Student: The target is the abortive phage infection protein from Lactobacillus crispatus: MREININDRTSSIYHYVSTYQNIPIWVIIDHLDFGGLYHFIKELPDQILNKIASDLTPFFFDNNGITLGQRFTPTIMLSFMKNILEIRNVCAHNKRLIEFNCHADAKYLSELHDQYSITASEDRKSFYNTFIIMQCFLSKTEFCILNNTLRKRFKNLNNDLNTISINDIFLKMGFPENWQLRSPLPQ

The starting minibinder is: MEVYFVLMEILIDAIDEFPDDEEMIRDLRKKVRPLFLRVYKKNGGNPDVLAIYERFERRFREVYG

A model of the two together, with the target as the first chain:
């Protein structure tokens, strides 16, 4: 078996991810009408935008037990929403997630990113980086379903891999090693 | 769905919080209807999606006629 070149679009990594990428992520995101929400919200007056950002902070608390402070600004909120919308569009059009990177880094938010050992100097465009910021916009139930679905899919993929490691796939997608075996998110 | 509800509660409160900015509230009302229709359709005609939109419309009429 020839060695896998992670950047090779015809590689075994691409085949495994494309074949086993049966993820209902876009179904969950699409029920939110995230495209419509983003385009409506981004044009709102600043006083309304500030209230939205403030009132979304309970989502992350429910998912992680961490209260986002006033640093969760409309600018940060909108950068997160834009990247989430990009992931939704990739999923809805059955495009490859393993090679996907958003156009821009999600803006750095220490209360969130430090939980995941992501520094301000690191890229924040990957699938994993976009997945963790979804906690700001999904209920605990919605995010738990998404998280458990992803873990199950990657466990199944790992069981079917022959010549490459699941960690080669995780590296490409920005996940930490052995992510599929990690504990559920904090309550 | 949850973001939609957060948004709609804020818009309902904005009718009372910014009573001197009728032009802004009318612009918000004009823009929110297409959002409501998309969310309503995508959620199988969920009655809670409709109910909060109806609360917004009712409050608007109570304040501005």
């Amino acid at each position: 078996m020839r060695e896998i070149n992670i950047n090779d679009r015809t590689s075994s990594i691409y085949h495994y991810v494309s074949t086993y990428q049966n993820i209902p992520i876009w179904v969950i995101i699409d029920h939110l009408d995230f495209g419509g929400l983003y385009h409506f919200i981004k044009e709102l007056p600043d006083q309304i935008l500030n209230k939205i950002a403030s009132d979304l902070t309970p989502f992350f608390f429910d998912n992680n037990g961490i209260t986002l402070g006033q640093r969760f600004t409309p600018t940060i909120m909108l950068s997160f929403m834009k990247n989430i919308l990009e992931i939704r569009n990739v999923c809805a059009h059955n495009k490859r997630l393993i090679e996907f990177n958003c156009h821009a880094d999600a803006k750095y938010l220490s209360e969130l990113h430090d939980q995941y050992s992501i520094t301000a100097s690191e890229d924040r465009k990957s699938f994993y980086n976009t997945f963790i910021i979804m906690q700001c916009f999904l209920s605990k139930t919605e995010f738990c379903i998404l998280n458990n679905t992803l873990r199950k899919r990657f466990k199944n993929l790992n069981n079917d891999l022959n010549t490459i490691s699941i960690n080669d796939i995780f590296l490409k997608m920005g996940f930490p090693e052995n992510w599929q075996l990690r504990s559920p998110l904090p309550q | 769905m949850e973001v939609y509800f957060v948004l709609m509660e804020i818009l309902i409160d904005a009718i009372d919080e910014f009573p001197d900015d009728e032009e802004m509230i009318r612009d918000l009302r004009k823009k929110v209807r297409p959002l409501f229709l998309r969310v309503y359709k995508k959620n199988g005609g969920n009655p809670d999606v409709l109910a909060i939109y109806e609360r917004f419309e009712r409050r608007f009429r109570e304040v501005y006629g």

All structures and binding effects here are computed, not measured.

In the first trial, the mutation is E17K. The binder's E17 forms a salt bridge with target K51. Do we lose affinity?

Tutor: No, predicted affinity is kept. K17 has no steady partner, so this bridge seems dispensable. The starting design remains the template, the best design so far.

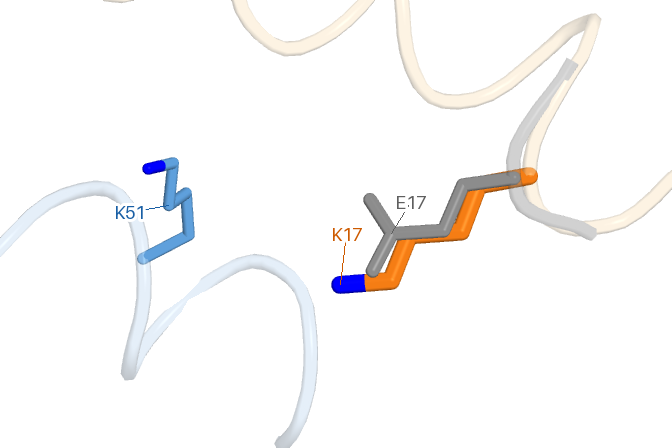
E17K beside target K51, with the old side chain gray, the new one orange and target residues blue. Throughout, dashed lines are the polar contacts of just the one model drawn; the text goes by what most predictions agree on, which may be fewer bonds.

Student: N43, in the binder's second helix, hydrogen-bonds to the backbone of target H31. Pick the word for binding with N43S: stronger or weaker?

Tutor: Neither; about equal in the prediction. Serine drops that bond, and binder K42 loses its own to H31, so neither appears essential. The template stays.

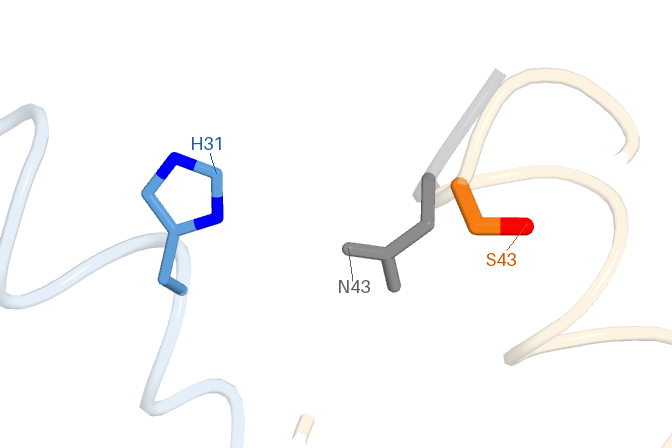
N43S beside target H31.

Student: V6+N43 change together in V6S+N43I. V6, in the first helix, rests against target D55, L56 and F59, while N43 bonds to H31. Is this variant worse than the template?

Tutor: Yes, it is predicted to be far worse, with no reliable placement on the target. Serine may be too small and polar for that largely greasy patch, but the two mutations share the result, and we keep neither.

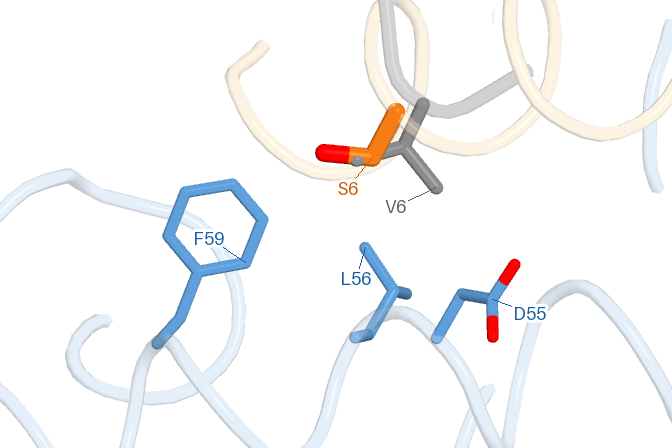
V6S laid onto the template's pose, with target D55, L56 and F59.

Student: A14 only grazes target I48. Is the effect of A14K on affinity positive, negative or null?

Tutor: Strongly negative, by prediction, so we drop it. No convincing complex forms. A long, charged side chain probably fits poorly beside hydrophobic I48, where alanine needs little room.

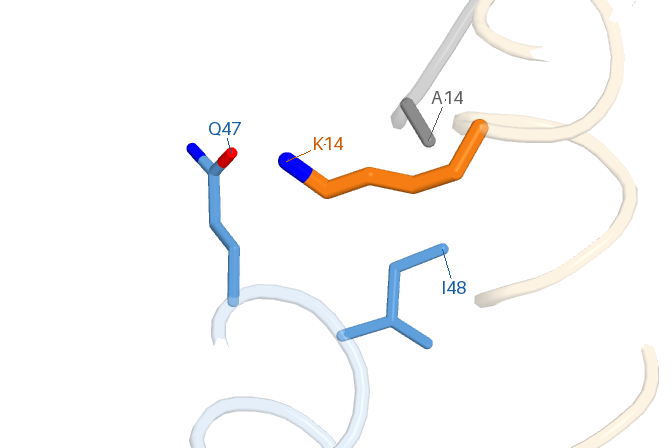
A14K near target Q47 and I48.

Student: Y4 lightly brushes target L37. Does binding get worse or better with Y4F?

Tutor: Better, most likely, and this becomes the template. F4 itself has no steady contact, but binder V3 now meets target F59 and binder L35 meets target D33. Removing the hydroxyl may let the helices settle differently, though the contacts give no clear cause.

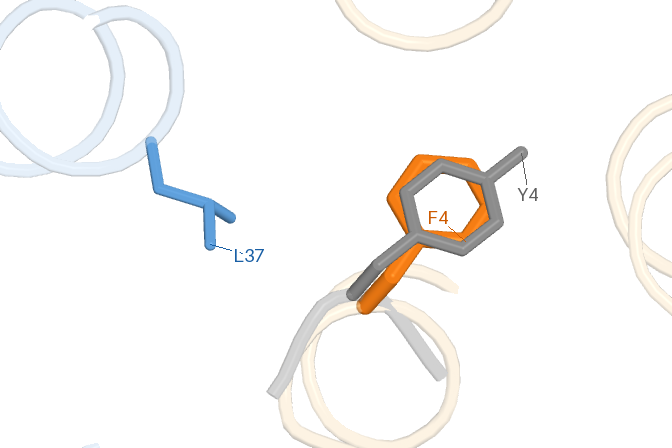
Y4F near target L37.

Student: L28, in the second helix, lies against target I48. If we make L28F, do we lose affinity?

Tutor: Yes, predicted affinity falls sharply. F28 finds no steady partner, and binder V3, L7 and F18 lose target L37, F40 and Q47, respectively. The ring seems too bulky, disturbing packing well beyond its own site. We keep leucine.

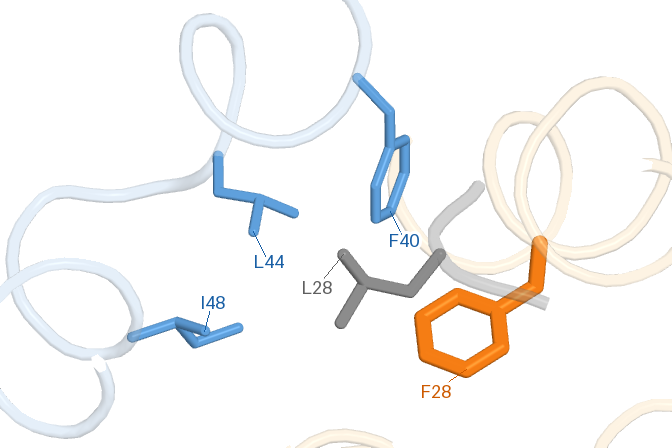
L28F with target F40, L44 and I48.

Student: Next is E2R+E17K. E2, in the binder's opening loop, skims target L32 and F59, and E17 pairs with K51. Stronger or weaker?

Tutor: Much weaker, the prediction says, so the template stands. R2 lies against target F59 and S139 and forms a salt bridge with E142, but K17 loses its bridge and binder V3 loses target L56 and F59. Since E17K alone is neutral in the starting design, I suspect arginine pulls V3 out of place, although the combination could matter.

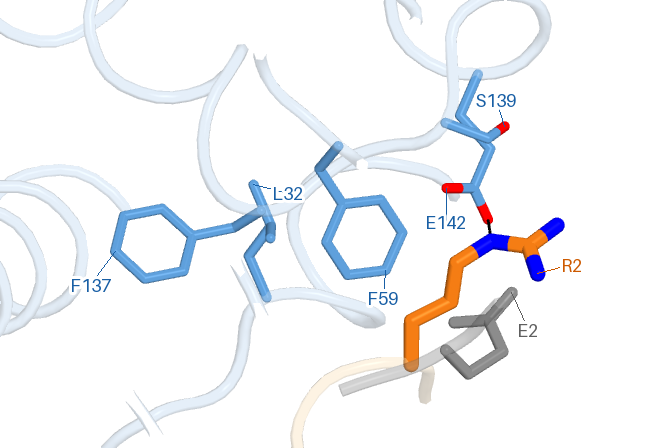
E2R with target L32, F59, F137, S139 and E142.

Student: N43 still bonds to the target's H31 backbone. Is the N43T variant worse than the template?

Tutor: Yes, it is computed to be worse, and N43 stays. Threonine loses the bond, and binder L35 leaves target D33. Serine also loses that bond without penalty, so the contacts don't explain the difference. Threonine's branched side chain may suit the helix end less well.

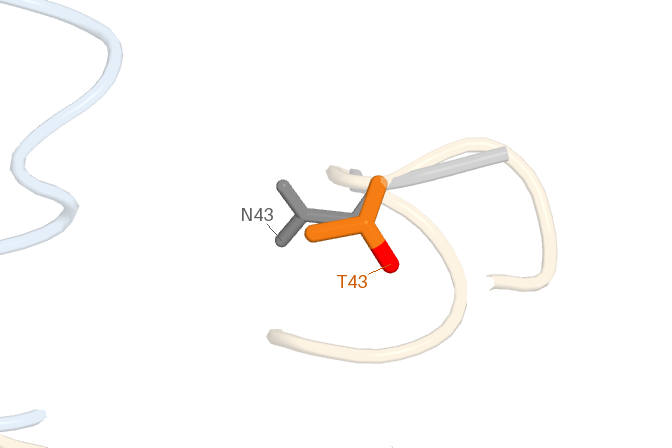
N43T with the old binder laid onto the new pose and no target residue close enough to draw.

Student: K42 forms salt bridges with target D30 and D33 and a hydrogen bond to the H31 backbone. Is the effect of K42S positive, negative or null?

Tutor: Negative, as modelled. S42 only just reaches H31, and both bridges disappear. This acidic loop appears to favor a long, positive side chain, so lysine stays.

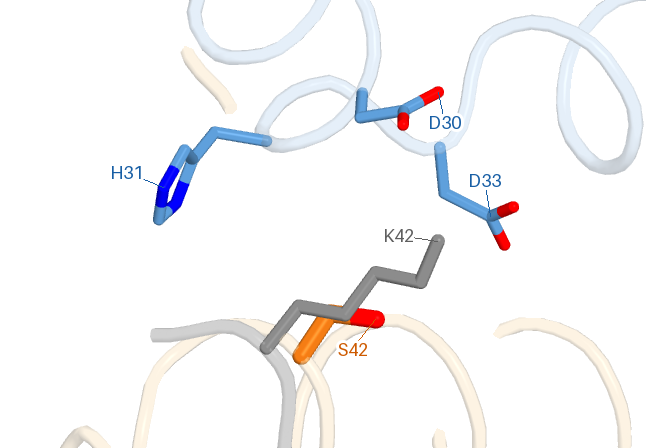
K42S with target D30, H31 and D33.

Student: V3 sits among target L37, L56, F59 and F137. Does binding get worse or better with V3F?

Tutor: Better, the prediction suggests. F3 keeps those partners and also reaches target I41 and M81. Valine apparently leaves room in this hydrophobic pocket that a longer side chain can fill. V3F joins Y4F in the template.

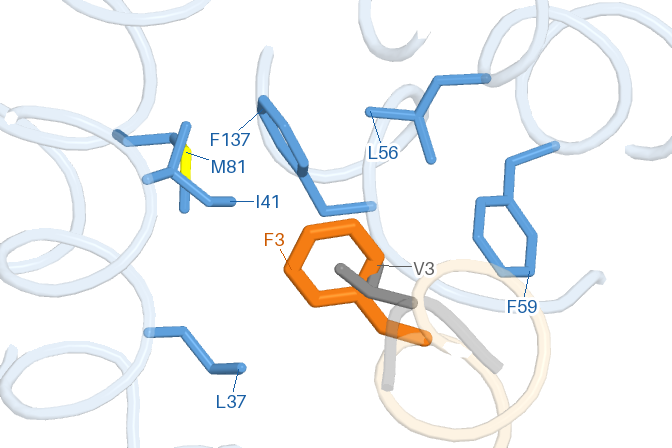
V3F among target L37, I41, L56, F59, M81 and F137.

Student: L11 leans on target F40. If we make L11F, do we lose affinity?

Tutor: Yes, the predicted loss is large. F11 adds target L44 and I48, but binder F3 loses target F59, L7 loses F40, and A14 loses K51. The ring probably wedges the surfaces apart, so its extra contacts come at its neighbors' expense. We keep leucine.

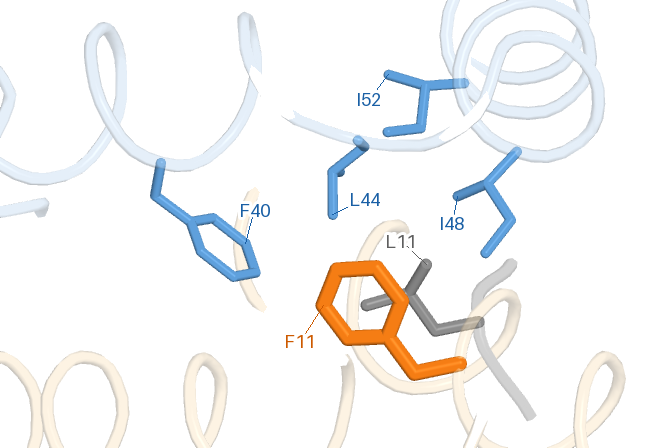
L11F with target F40, L44, I48 and I52.

Student: Now E2S+L37E. E2 currently touches target F59 and S139, while the binder's own L37, in the second helix, has no steady target contact. Stronger or weaker?

Tutor: Stronger by prediction, and both mutations enter the template. S2 grazes target L32 and E142, and E37 stays clear of the interface. Binder F4 gains target L37, and binder D21 hydrogen-bonds to target Q47. Removing an acid near E142 might help, as might making an outward-facing position polar, but neither mutation can take the credit alone.

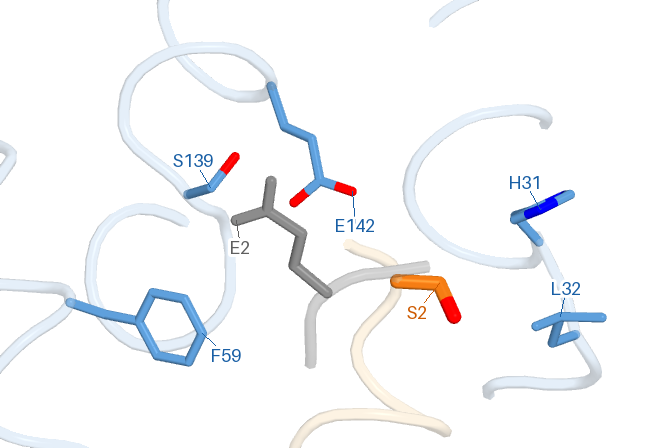
E2S with target H31, L32, F59, S139 and E142.

Student: L7 nestles against target F40, I41 and I52. Is the L7I variant worse than the template?

Tutor: No, it is predicted to be equivalent. I7 holds I41 and trades F40 and I52 for target L37. A hydrophobic side chain of the same size seems to serve despite its different shape. The template is unchanged.

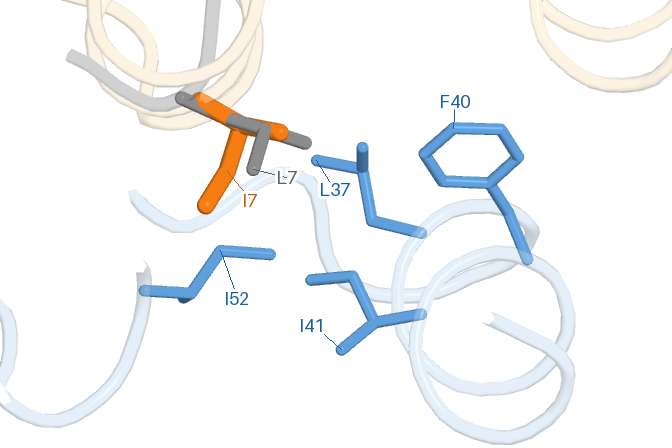
L7I with target L37, F40, I41 and I52.

Student: At that same leucine, against F40, I41 and I52, is the effect of L7K positive, negative or null?

Tutor: Heavily negative in the prediction, with no dependable binding pose. Lysine would bury a charge among nonpolar side chains, which plausibly explains why it fares so differently from isoleucine. L7 stays.

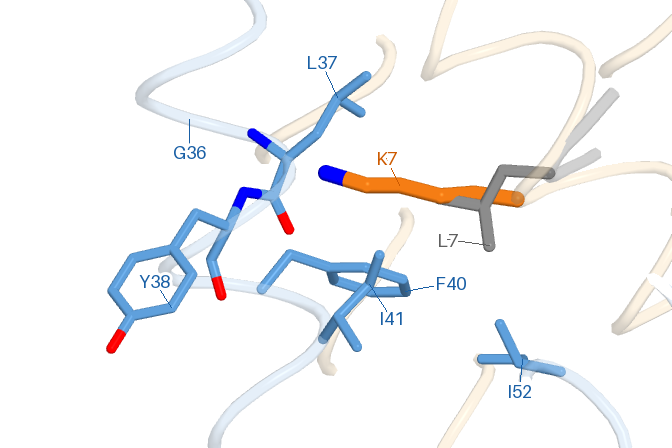
L7K laid onto the template's pose, near target L37, F40, I41 and I52.

Student: F3 now contacts target F34, L37, I41, L56, M81 and F137. Does binding get worse or better with F3M?

Tutor: Most likely neither, so F3 stays. M3 retains only F34, L37 and F137, yet is predicted to do about as well. The pocket seems to reward hydrophobic reach beyond valine's without requiring a ring.

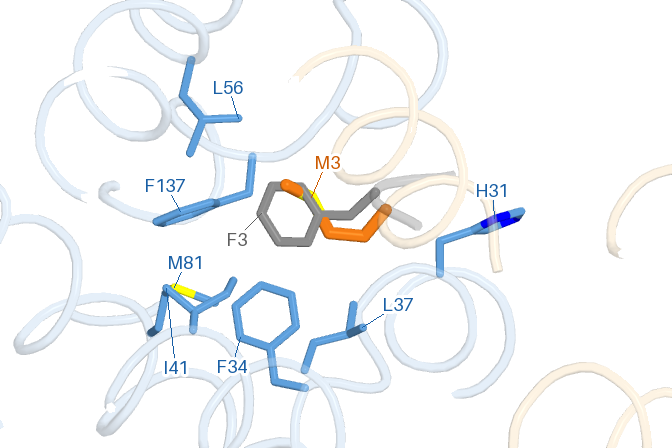
F3M among target F34, L37, I41, L56, M81 and F137.

Student: L11 rests on target F40, and L28 now lightly touches target F40, L44 and I48. If we make L11G+L28F, do we lose affinity?

Tutor: Yes, predicted affinity drops steeply, and no trustworthy pose emerges. Glycine removes a hydrophobic side chain and tends to loosen helices, but L28F is already damaging on its own, so glycine's share is unknown. Any room it frees does not rescue the ring, and we keep neither mutation.

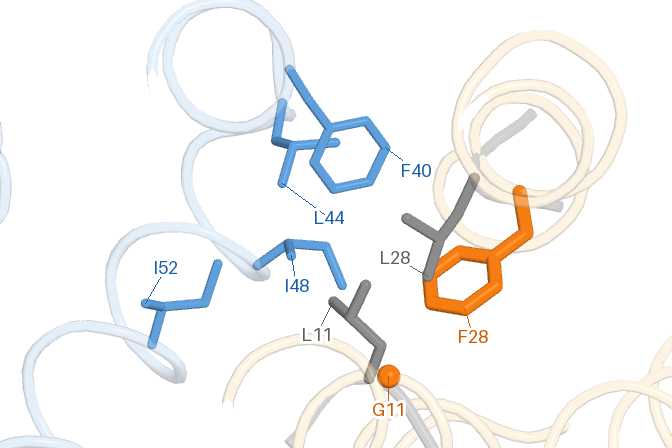
L11G+L28F laid onto the template's pose, with target F40, L44, I48 and I52.

Student: V39, in the second helix, just brushes target D33. With V39F, is binding stronger or weaker?

Tutor: Neither; about equal, as computed. F39 reaches target L37 while binder F3 loses target I41. This edge position seems to have room for a ring without profiting from it, so the template stands.

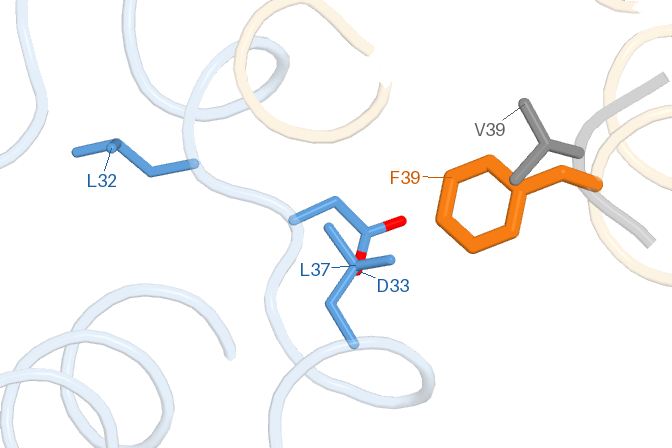
V39F with target L32, D33 and L37.

Student: Which design is best overall?

Tutor: The one carrying E2S+V3F+Y4F+L37E, which is predicted to bind far better than the start, with a confidently modelled interface. Its sequence is: MSFFFVLMEILIDAIDEFPDDEEMIRDLRKKVRPLFERVYKKNGGNPDVLAIYERFERRFREVYG

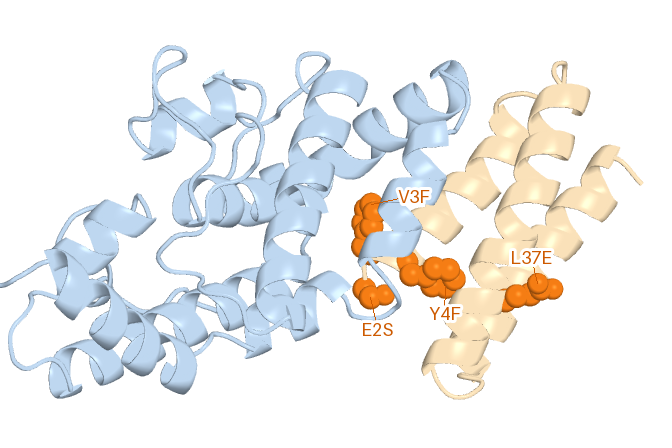
The final complex, with the target pale blue, the binder pale orange and side chains that differ from the start as orange spheres.

Student: What does this target want from a binder?

Tutor: The predictions favor a closely fitted hydrophobic face. Binder position 3 does best with phenylalanine or methionine, reaching into the pocket around target F34, L37 and F137. Position 7 suits leucine or isoleucine beside target I41. Binder V6, I10, L11, V32 and L35 extend that face over target F59, I52 and F40. Phenylalanine is preferred to tyrosine at position 4, and S2 and E37 are supported only as a pair.

At the rim, the predictions favor lysine at binder position 42, facing the target's acidic D30 and D33, whereas the bridge from binder E17 to target K51 looks optional. They argue against lysine at binder positions 7 and 14, phenylalanine at 11 and 28, threonine at 43 and, less certainly, arginine at 2. A new contact seems worth little if it unseats the hydrophobic packing around it.